# Nanobody mutations against an Alicyclobacillus L7Ae/L30e/S12e/Gadd45 family ribosomal protein

Target ribosomal protein: MDDPTEPTPALAASELRTLNNWLGLAMRAGRMRVGSEAALAAVRARQAQLVVLAGDAGANVAKKFRDKCTYYQVPLLRGPDKDMFGRALGRRAVVVAAVLDAAFAERLRRSLLAIYGGEAFDETEGL

Starting nanobody, numbered sequentially along the chain: EVQLVESGGGLVQAGGSLRLSCVASGINYDSNFLAWYRQPPGNERDWVATIYDDETVYADSVKGRFTVSRDNAKNTLYLQMNSLEPEDTATYYCWDMELGIWGQGTLVTVSS

Computed backbone of the complex, before any changes:
């Protein structure tokens, strides 16, 4: 059995649904840049208000975005695994996405912290 | 069948105000996922504001000038538009995310 990190099913389902809805709304509004290349471009252009990294992103991608987000002073938070992140954004799988709008970023930050924990992007990446 | 019907559009001078309504008609309509979009003449439809549950977010171009509100008892979404500029001229659409449906639109024309 496998549940030291598993939240209660009803609470987790509600919080995940809310997160997925806000991700979908941000995508529909045209305020997301999806994928490593697009997200990195948004960071470098100082357009990104938040970067969300999939919880199962590879170590090389995670280090790249940690370094760049630190340099450009962009918040970096852990999000759902690649498959769930992709489904929320209408894609098959998503490793990383940038949020371009501060209001969406603030709202998404609240949901991400409630579900995946941690404030600091480099101190709270553990599962 | 659920339909979204926008109203309140019209001609207004720059600096003026309008209040748009989006009324959902249908049996037992209950949606928390509504948005306003607008389509300026000759351009693509663009996001204006979203309300999910009781939380709202706005496009940068309308922040401080537009306010979204909702009357759940009447299944009505409102868009209060203040300090209107000619660039706000567009057909305004209400959109429901859960049902994937759009209203038919209401035209707002802002003259200088």
């Amino acid at each position: 059995m496998d549940d030291p990190t598993e939240p209660t099913p009803a609470l987790a389902a509600s919080e995940l649904r809310t997160l997925n809805n806000w991700l979908g709304l941000a995508m529909r509004a045209g305020r997301m840049r999806v994928g490593s290349e697009a997200a990195l471009a948004a960071v470098r252009a100082r357009q990104a208000q938040l970067v969300v990294l999939a919880g199962d992103a590879g170590a090389n991608v995670a280090k790249k975005f940690r370094d760049k987000c630190t340099y450009y002073q962009v918040p970096l938070l852990r999000g759902p695994d690649k498959d769930m992140f992709g489904r929320a954004l209408g894609r098959r799988a998503v490793v990383v996405a940038a949020v371009l709008d501060a209001a969406f970023a603030e709202r998404l930050r609240r949901s991400l912290l409630a579900i995946y924990g941690g404030e600091a992007f480099d101190e709270t990446e553990g599962l | 069948e659920v339909q979204l019907v926008e109203s309140g559009g019209g001609l207004v001078q720059a600096g003026g105000s309008l209040r748009l309504s989006c009324v959902a008609s249908g049996i037992n309509y209950d949606s928390n996922f509504l948005a306003w979009y607008r389509q300026p003449p000759g351009n693509e439809r663009d996001w204006v504001a979203t309300i999910y549950d009781d939380e709202t977010v706005y496009a940068d171009s309308v922040k401080g000038r537009f306010t979204v509100s909702r009357d759940n008892a009447k299944n009505t979404l409102y868009l209060q538009m203040n300090s209107l500029e000619p660039e706000d001229t567009a057909t305004y659409y209400c959109w429901d995310m859960e049902l994937g449906i759009w209203g038919q639109g209401t035209l707002v024309t802002v003259s200088s």

All structures and outcomes here are computed predictions, not measurements.

## 1. F33I and E55I

Is the F33I/E55I mutant a stronger binder than the starting design?

Prediction: No, much weaker. The binder's Phe33, in CDR1, packs against target Asn21. Its Glu55, in CDR2, lies against target Arg107 and forms salt bridges with Arg107 and Arg110. The mutant cannot be placed reliably on the target. Losing the negative charge beside those arginines is a plausible cause, but this pair cannot separate the two mutations. The starting sequence remains the working design.

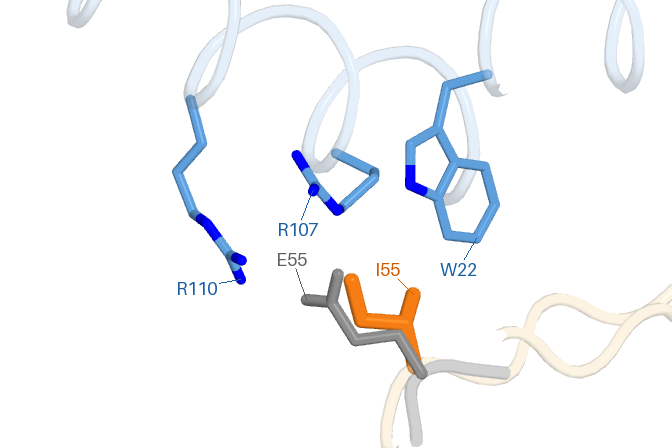
E55I overlaid on the starting pose near target Trp22, Arg107 and Arg110, with the old side chain gray, the new one orange and target residues blue. Here and below, any dashes link polar atoms that lie close in one sampled model; the text follows the consensus of the predictions, so the two can differ.

## 2. V57P

In which direction does V57P push binding?

Prediction: Sharply downward. The binder's Val57, in CDR2, rests on a hydrophobic patch formed by target Trp22, Ala103 and Phe104. With proline, no dependable binding arrangement emerges. Proline restricts the backbone and lacks an amide hydrogen, so it may distort the segment facing this patch. The mutation is dropped.

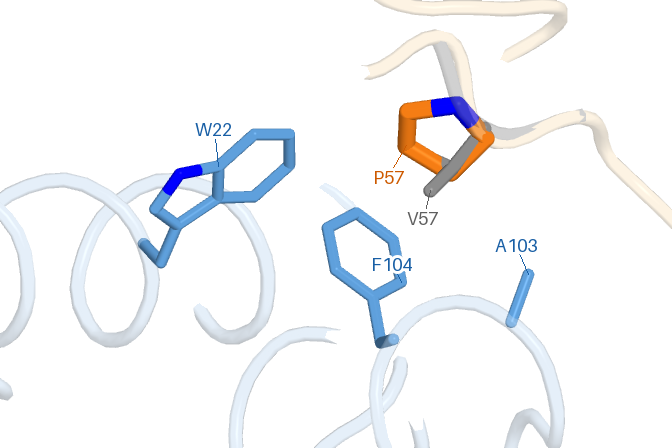
V57P overlaid on the starting pose near target Trp22, Ala103 and Phe104.

## 3. W95E

If we swap in W95E, does the binder hold onto the target any differently?

Prediction: Not really; it holds about as before. The binder's Trp95, in CDR3, packs against target Arg28, while glutamate forms a salt bridge with it. Arginine can partner either an aromatic ring or an acid, so one interaction may compensate for the other.

Elsewhere, binder Tyr52 shifts its hydrogen bond from target Asn21 to Thr18, and binder Phe33 gains target Trp22. Binder Val57 and Met97 lose touch with target Ala103 and Gly24, respectively. The working design keeps Trp95.

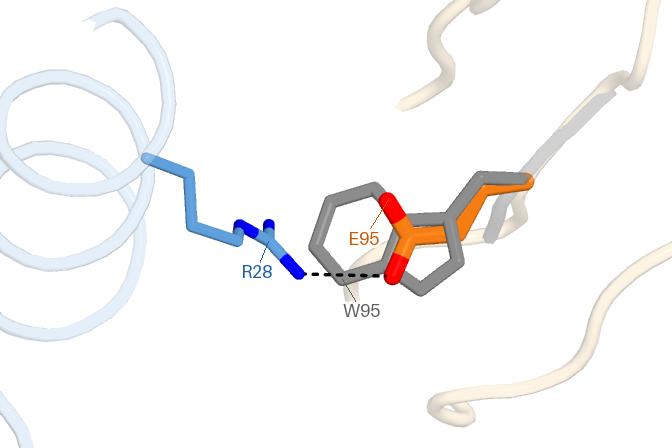
W95E beside target Arg28, with the earlier binder overlaid on the mutant's pose.

## 4. V57L and G100D

How would V57L and G100D together change the binder's engagement with the target?

Prediction: They strengthen it. The binder's Leu57 covers the same target residues as valine: Trp22, Ala103 and Phe104. In CDR3, Gly100 has no consistent target contact, whereas Asp100 forms a salt bridge with target Arg28. The added charge pair could help, as could a fuller fit from leucine, but neither is tested alone. Both mutations enter the working design.

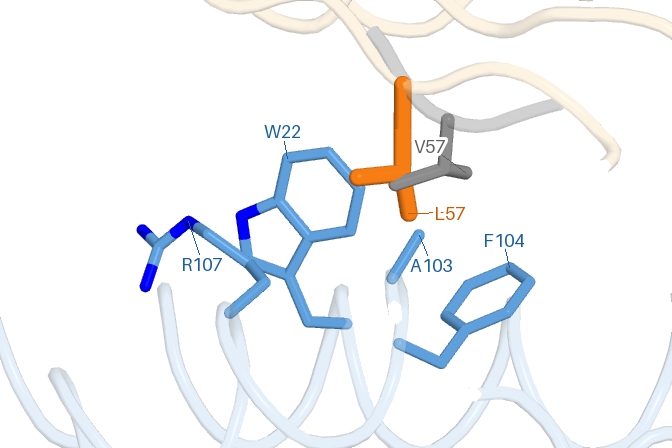
V57L with target Trp22, Ala103, Phe104 and Arg107.

## 5. T50R

Is the T50R mutant a stronger binder than the working design?

Prediction: No, far weaker. The binder's Thr50, in CDR2, sits against target Trp22 and Leu25. The arginine mutant finds no well-defined position on the target. A long, charged side chain is probably hard to accommodate where compact threonine meets these nonpolar residues. Thr50 stays.

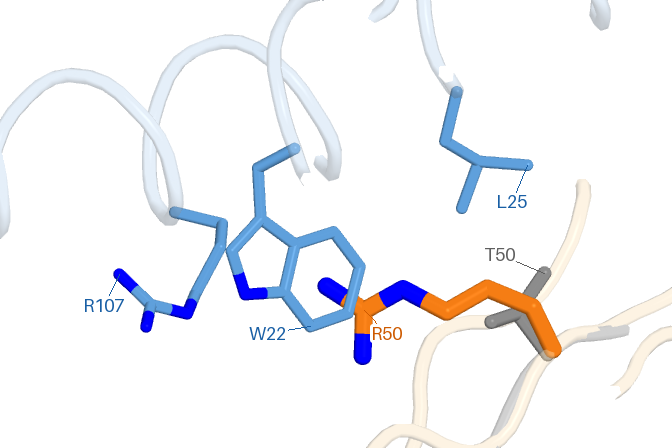
T50R overlaid on the working design's pose near target Trp22, Leu25 and Arg107.

## 6. E55N

In which direction does E55N push binding?

Prediction: Downward. In the working design, binder Glu55 packs against target Trp22 and Arg107 and pairs with the charges of Arg107 and Arg110. The mutant sits differently on the target, with Asn55 only grazing target Arg31. Asparagine is polar but shorter and neutral, which suggests that polarity alone cannot replace the salt bridges. Glu55 is retained.

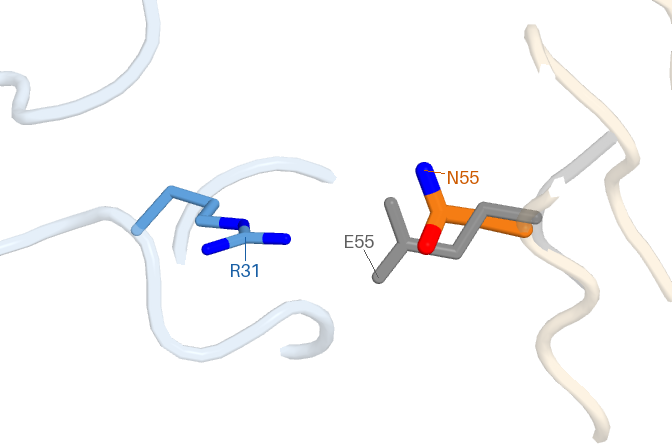
E55N near target Arg31, with the earlier binder overlaid on the mutant's pose.

## 7. E55W

If we swap in E55W, does the binder hold onto the target any differently?

Prediction: Yes, it loses much of its hold. Tryptophan can stack against arginine in principle, but here the binder's placement becomes uncertain and no replacement contacts can be assigned. As with asparagine, the likely problem is the missing negative charge opposite target Arg107 and Arg110. The working design is unchanged.

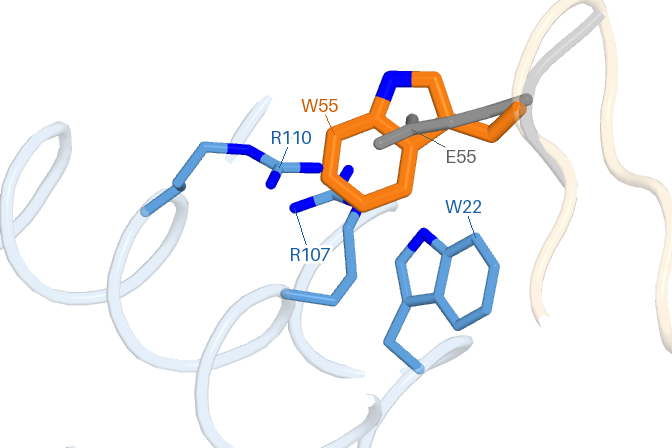
E55W overlaid on the working design's pose near target Trp22, Arg107 and Arg110.

## 8. T50F and E55W

How would T50F and E55W together change the binder's engagement with the target?

Prediction: They weaken it greatly. Phenylalanine puts a large ring where binder Thr50 meets target Trp22 and Leu25, while tryptophan again removes Glu55's salt bridges. No trustworthy complex results. E55W alone is already very damaging, so this shows only that T50F does not rescue it. Neither is kept.

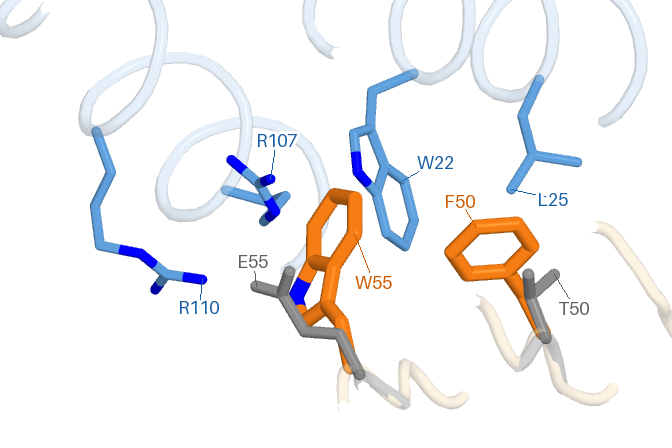
E55W and T50F overlaid on the working design's pose near target Trp22, Leu25, Arg107 and Arg110.

## 9. F33M and L57H

Is the F33M/L57H mutant a stronger binder than the working design?

Prediction: No, much weaker. Flexible methionine replaces the binder's Phe33 ring, which lies against target Asn21 and Leu25. Histidine replaces Leu57 on the target's Trp22, Ala103 and Phe104 patch. The model cannot settle on how this mutant binds. A polar ring may suit that greasy patch poorly, although methionine could also contribute. Both are discarded.

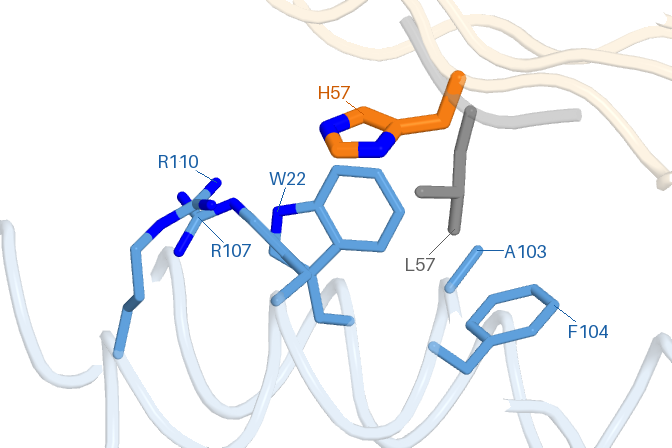
L57H with target Trp22, Ala103, Phe104, Arg107 and Arg110.

## 10. E55M and Y58Q

In which direction do E55M and Y58Q push binding?

Prediction: Steeply downward, leaving the binder's orientation unresolved. Methionine has roughly the reach of Glu55 but cannot form its salt bridges with target Arg107 and Arg110. The binder's Tyr58, also in CDR2, makes no lasting target contact. That points toward the lost charge, though an indirect effect of Y58Q remains possible. Neither carries forward.

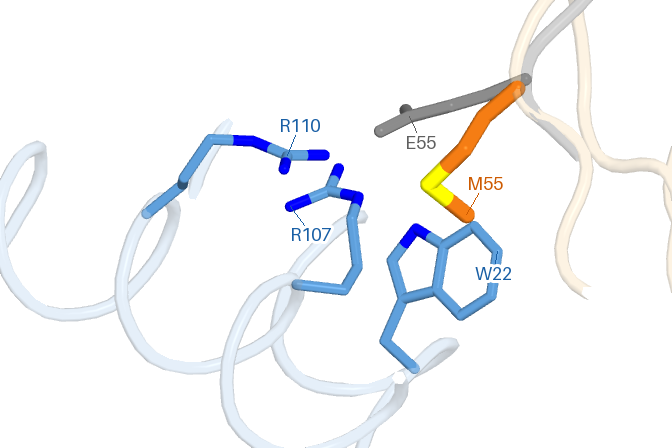
E55M overlaid on the working design's pose near target Trp22, Arg107 and Arg110.

## 11. N32D and M97F

If we swap in N32D and M97F, does the binder hold onto the target any differently?

Prediction: Yes, it holds on better. The binder's Met97, in CDR3, packs against target Gly24 and Leu25; Phe97 keeps those contacts and reaches Asn21. Glycine's lack of a side chain may let the ring lie close to the target helix. Binder Trp95 also gains target Leu25, and framework Tyr37 gains target Ala29.

Position 32, in CDR1, has no regular target contact as either asparagine or aspartate. The contacts therefore point to Phe97, without excluding a contribution from Asp32. Both join the working design.

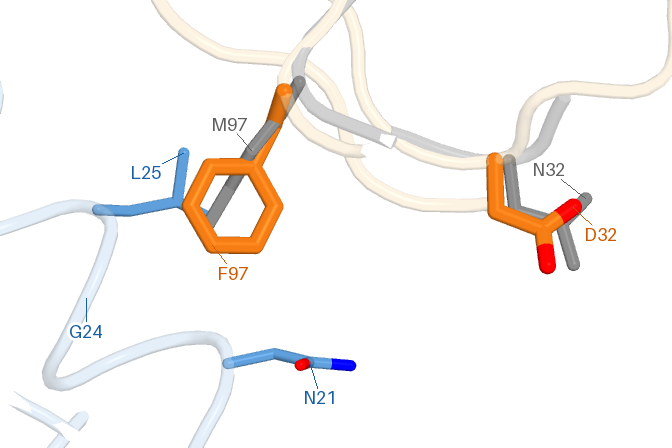
M97F and N32D, shown with target Asn21, Gly24 and Leu25.

## 12. Y52I and W95A

How would Y52I and W95A together change the binder's engagement with the target?

Prediction: They weaken it severely. The binder's Tyr52, in CDR2, lies against target Trp22, and its Trp95 covers target Leu25 and Arg28. Both rings give way to smaller side chains, and no convincing binding mode remains. Unlike the glutamate tolerated earlier, Ala95 offers no charge to make up for lost packing. Either mutation could be responsible, and both aromatics stay.

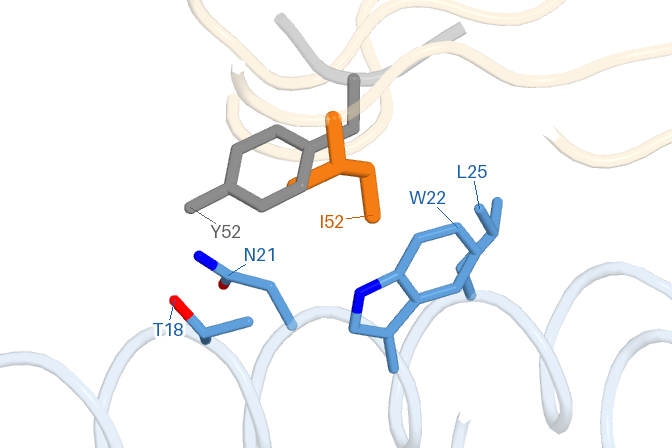
Y52I with target Thr18, Asn21, Trp22 and Leu25.

## 13. F33Y and L57Q

Is the F33Y/L57Q mutant a stronger binder than the working design?

Prediction: No, far weaker, and its position on the target is unclear. Tyrosine adds a hydroxyl to the binder's ring beside target Asn21 and Leu25. Glutamine brings a polar amide to target Trp22, Ala103 and Phe104. As with histidine, this fits a preference for a nonpolar residue at binder position 57, but both mutants also alter position 33. The pair is dropped.

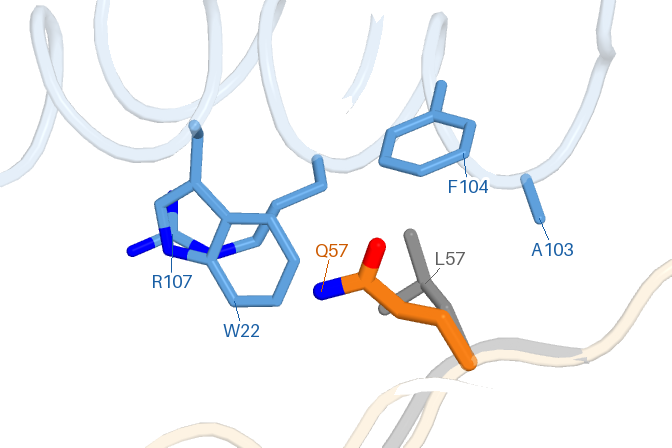
L57Q overlaid on the working design's pose near target Trp22, Ala103, Phe104 and Arg107.

## 14. E55Y and D100W

In which direction do E55Y and D100W push binding?

Prediction: Strongly downward. The binder gives up Glu55, which pairs with target Arg107 and Arg110, and Asp100, which pairs with target Arg28. With aromatics in their place, the modelled complex is too uncertain to interpret. Lost charge pairing is the likely explanation, though each site's share is unknown. The working design keeps both acids.

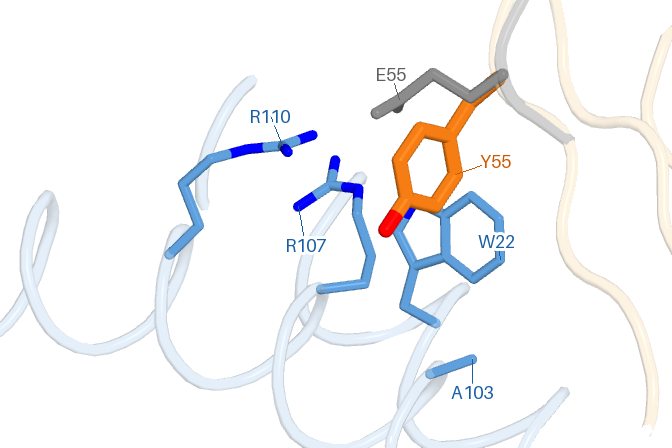
E55Y overlaid on the working design's pose near target Trp22, Ala103, Arg107 and Arg110.

## 15. T50F and W95V

If we swap in T50F and W95V, does the binder hold onto the target any differently?

Prediction: Yes, its hold is much poorer. The binder's Phe50 keeps threonine's contacts with target Trp22 and Leu25 and adds Ala29 and Phe104. However, Val95 no longer meets the target consistently, giving up tryptophan's packing on Leu25 and Arg28. Binder Tyr37 also loses target Ala29, and binder Phe97 loses target Asn21 and Gly24.

The larger ring may wedge the surfaces apart, or the smaller valine may leave a gap. Extra contacts at one position do not guarantee a better interface. Neither mutation is kept.

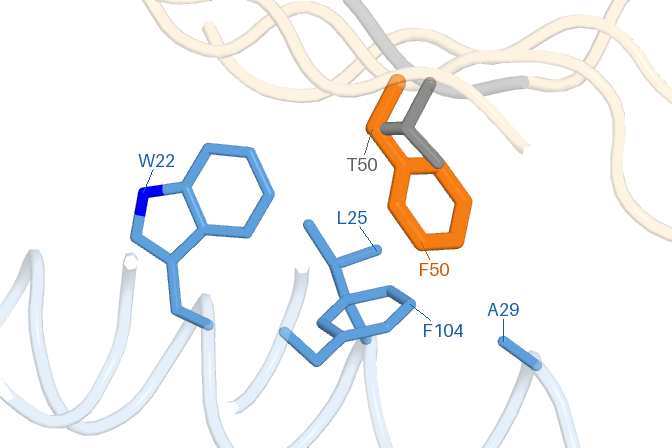
T50F with target Trp22, Leu25, Ala29 and Phe104.

## 16. F33I

How would F33I change the binder's engagement with the target?

Prediction: It strengthens engagement greatly. The binder's Ile33 packs against target Asn21 and Leu25, just as phenylalanine does, so the contacts do not explain the gain. The compact, branched side chain may simply fit better. The result also suggests that E55I drove the first mutant's loss, although the surrounding sequence has since changed. F33I is kept.

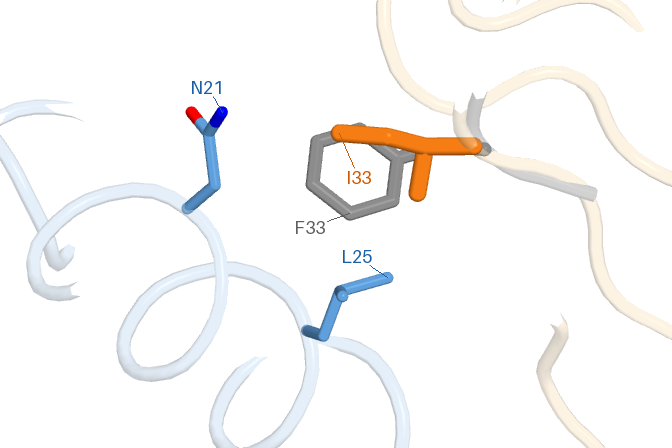
F33I with target Asn21 and Leu25.

## What the predictions favor

The best design combines N32D, F33I, V57L, M97F and G100D. It is predicted to bind far better than the starting nanobody, with a confidently modelled interface.

Final sequence: EVQLVESGGGLVQAGGSLRLSCVASGINYDSDILAWYRQPPGNERDWVATIYDDETLYADSVKGRFTVSRDNAKNTLYLQMNSLEPEDTATYYCWDFELDIWGQGTLVTVSS

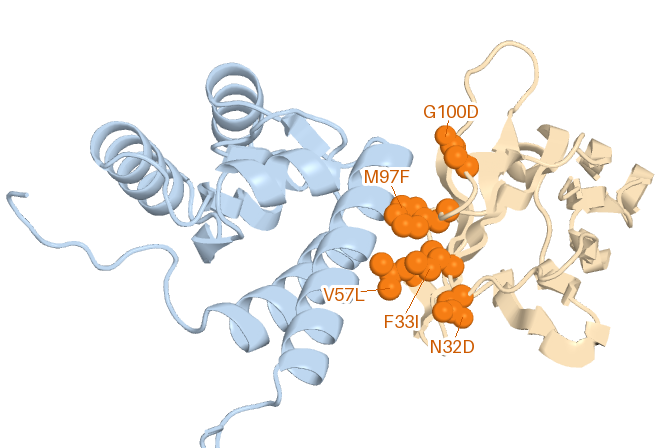
The final complex, with the target pale blue, the binder pale orange and side chains that differ from the start as orange spheres.

The predictions favor close packing on the target's helices. Binder Ile33 and Phe97 cover target Asn21 and Leu25, with isoleucine's benefit shown on its own. Nonpolar Leu57 meets target Trp22, Ala103 and Phe104, while compact Thr50 and aromatic Tyr52 also rest on Trp22. Framework Tyr37 and Trp47 pack around target Ala29, though neither is varied.

They also favor acids opposite the target's arginines. Binder Glu55 pairs with Arg107 and Arg110, and every mutant replacing it fares worse. Target Arg28 pairs with binder Asp100 and packs against Trp95, where glutamate does about as well in the starting design.

Avoid a neutral residue at binder position 55, proline at 57 and arginine at 50. Polar residues at 57, phenylalanine at 50, isoleucine at 52 and small side chains at 95 also look unfavorable, but that evidence comes only from paired mutations.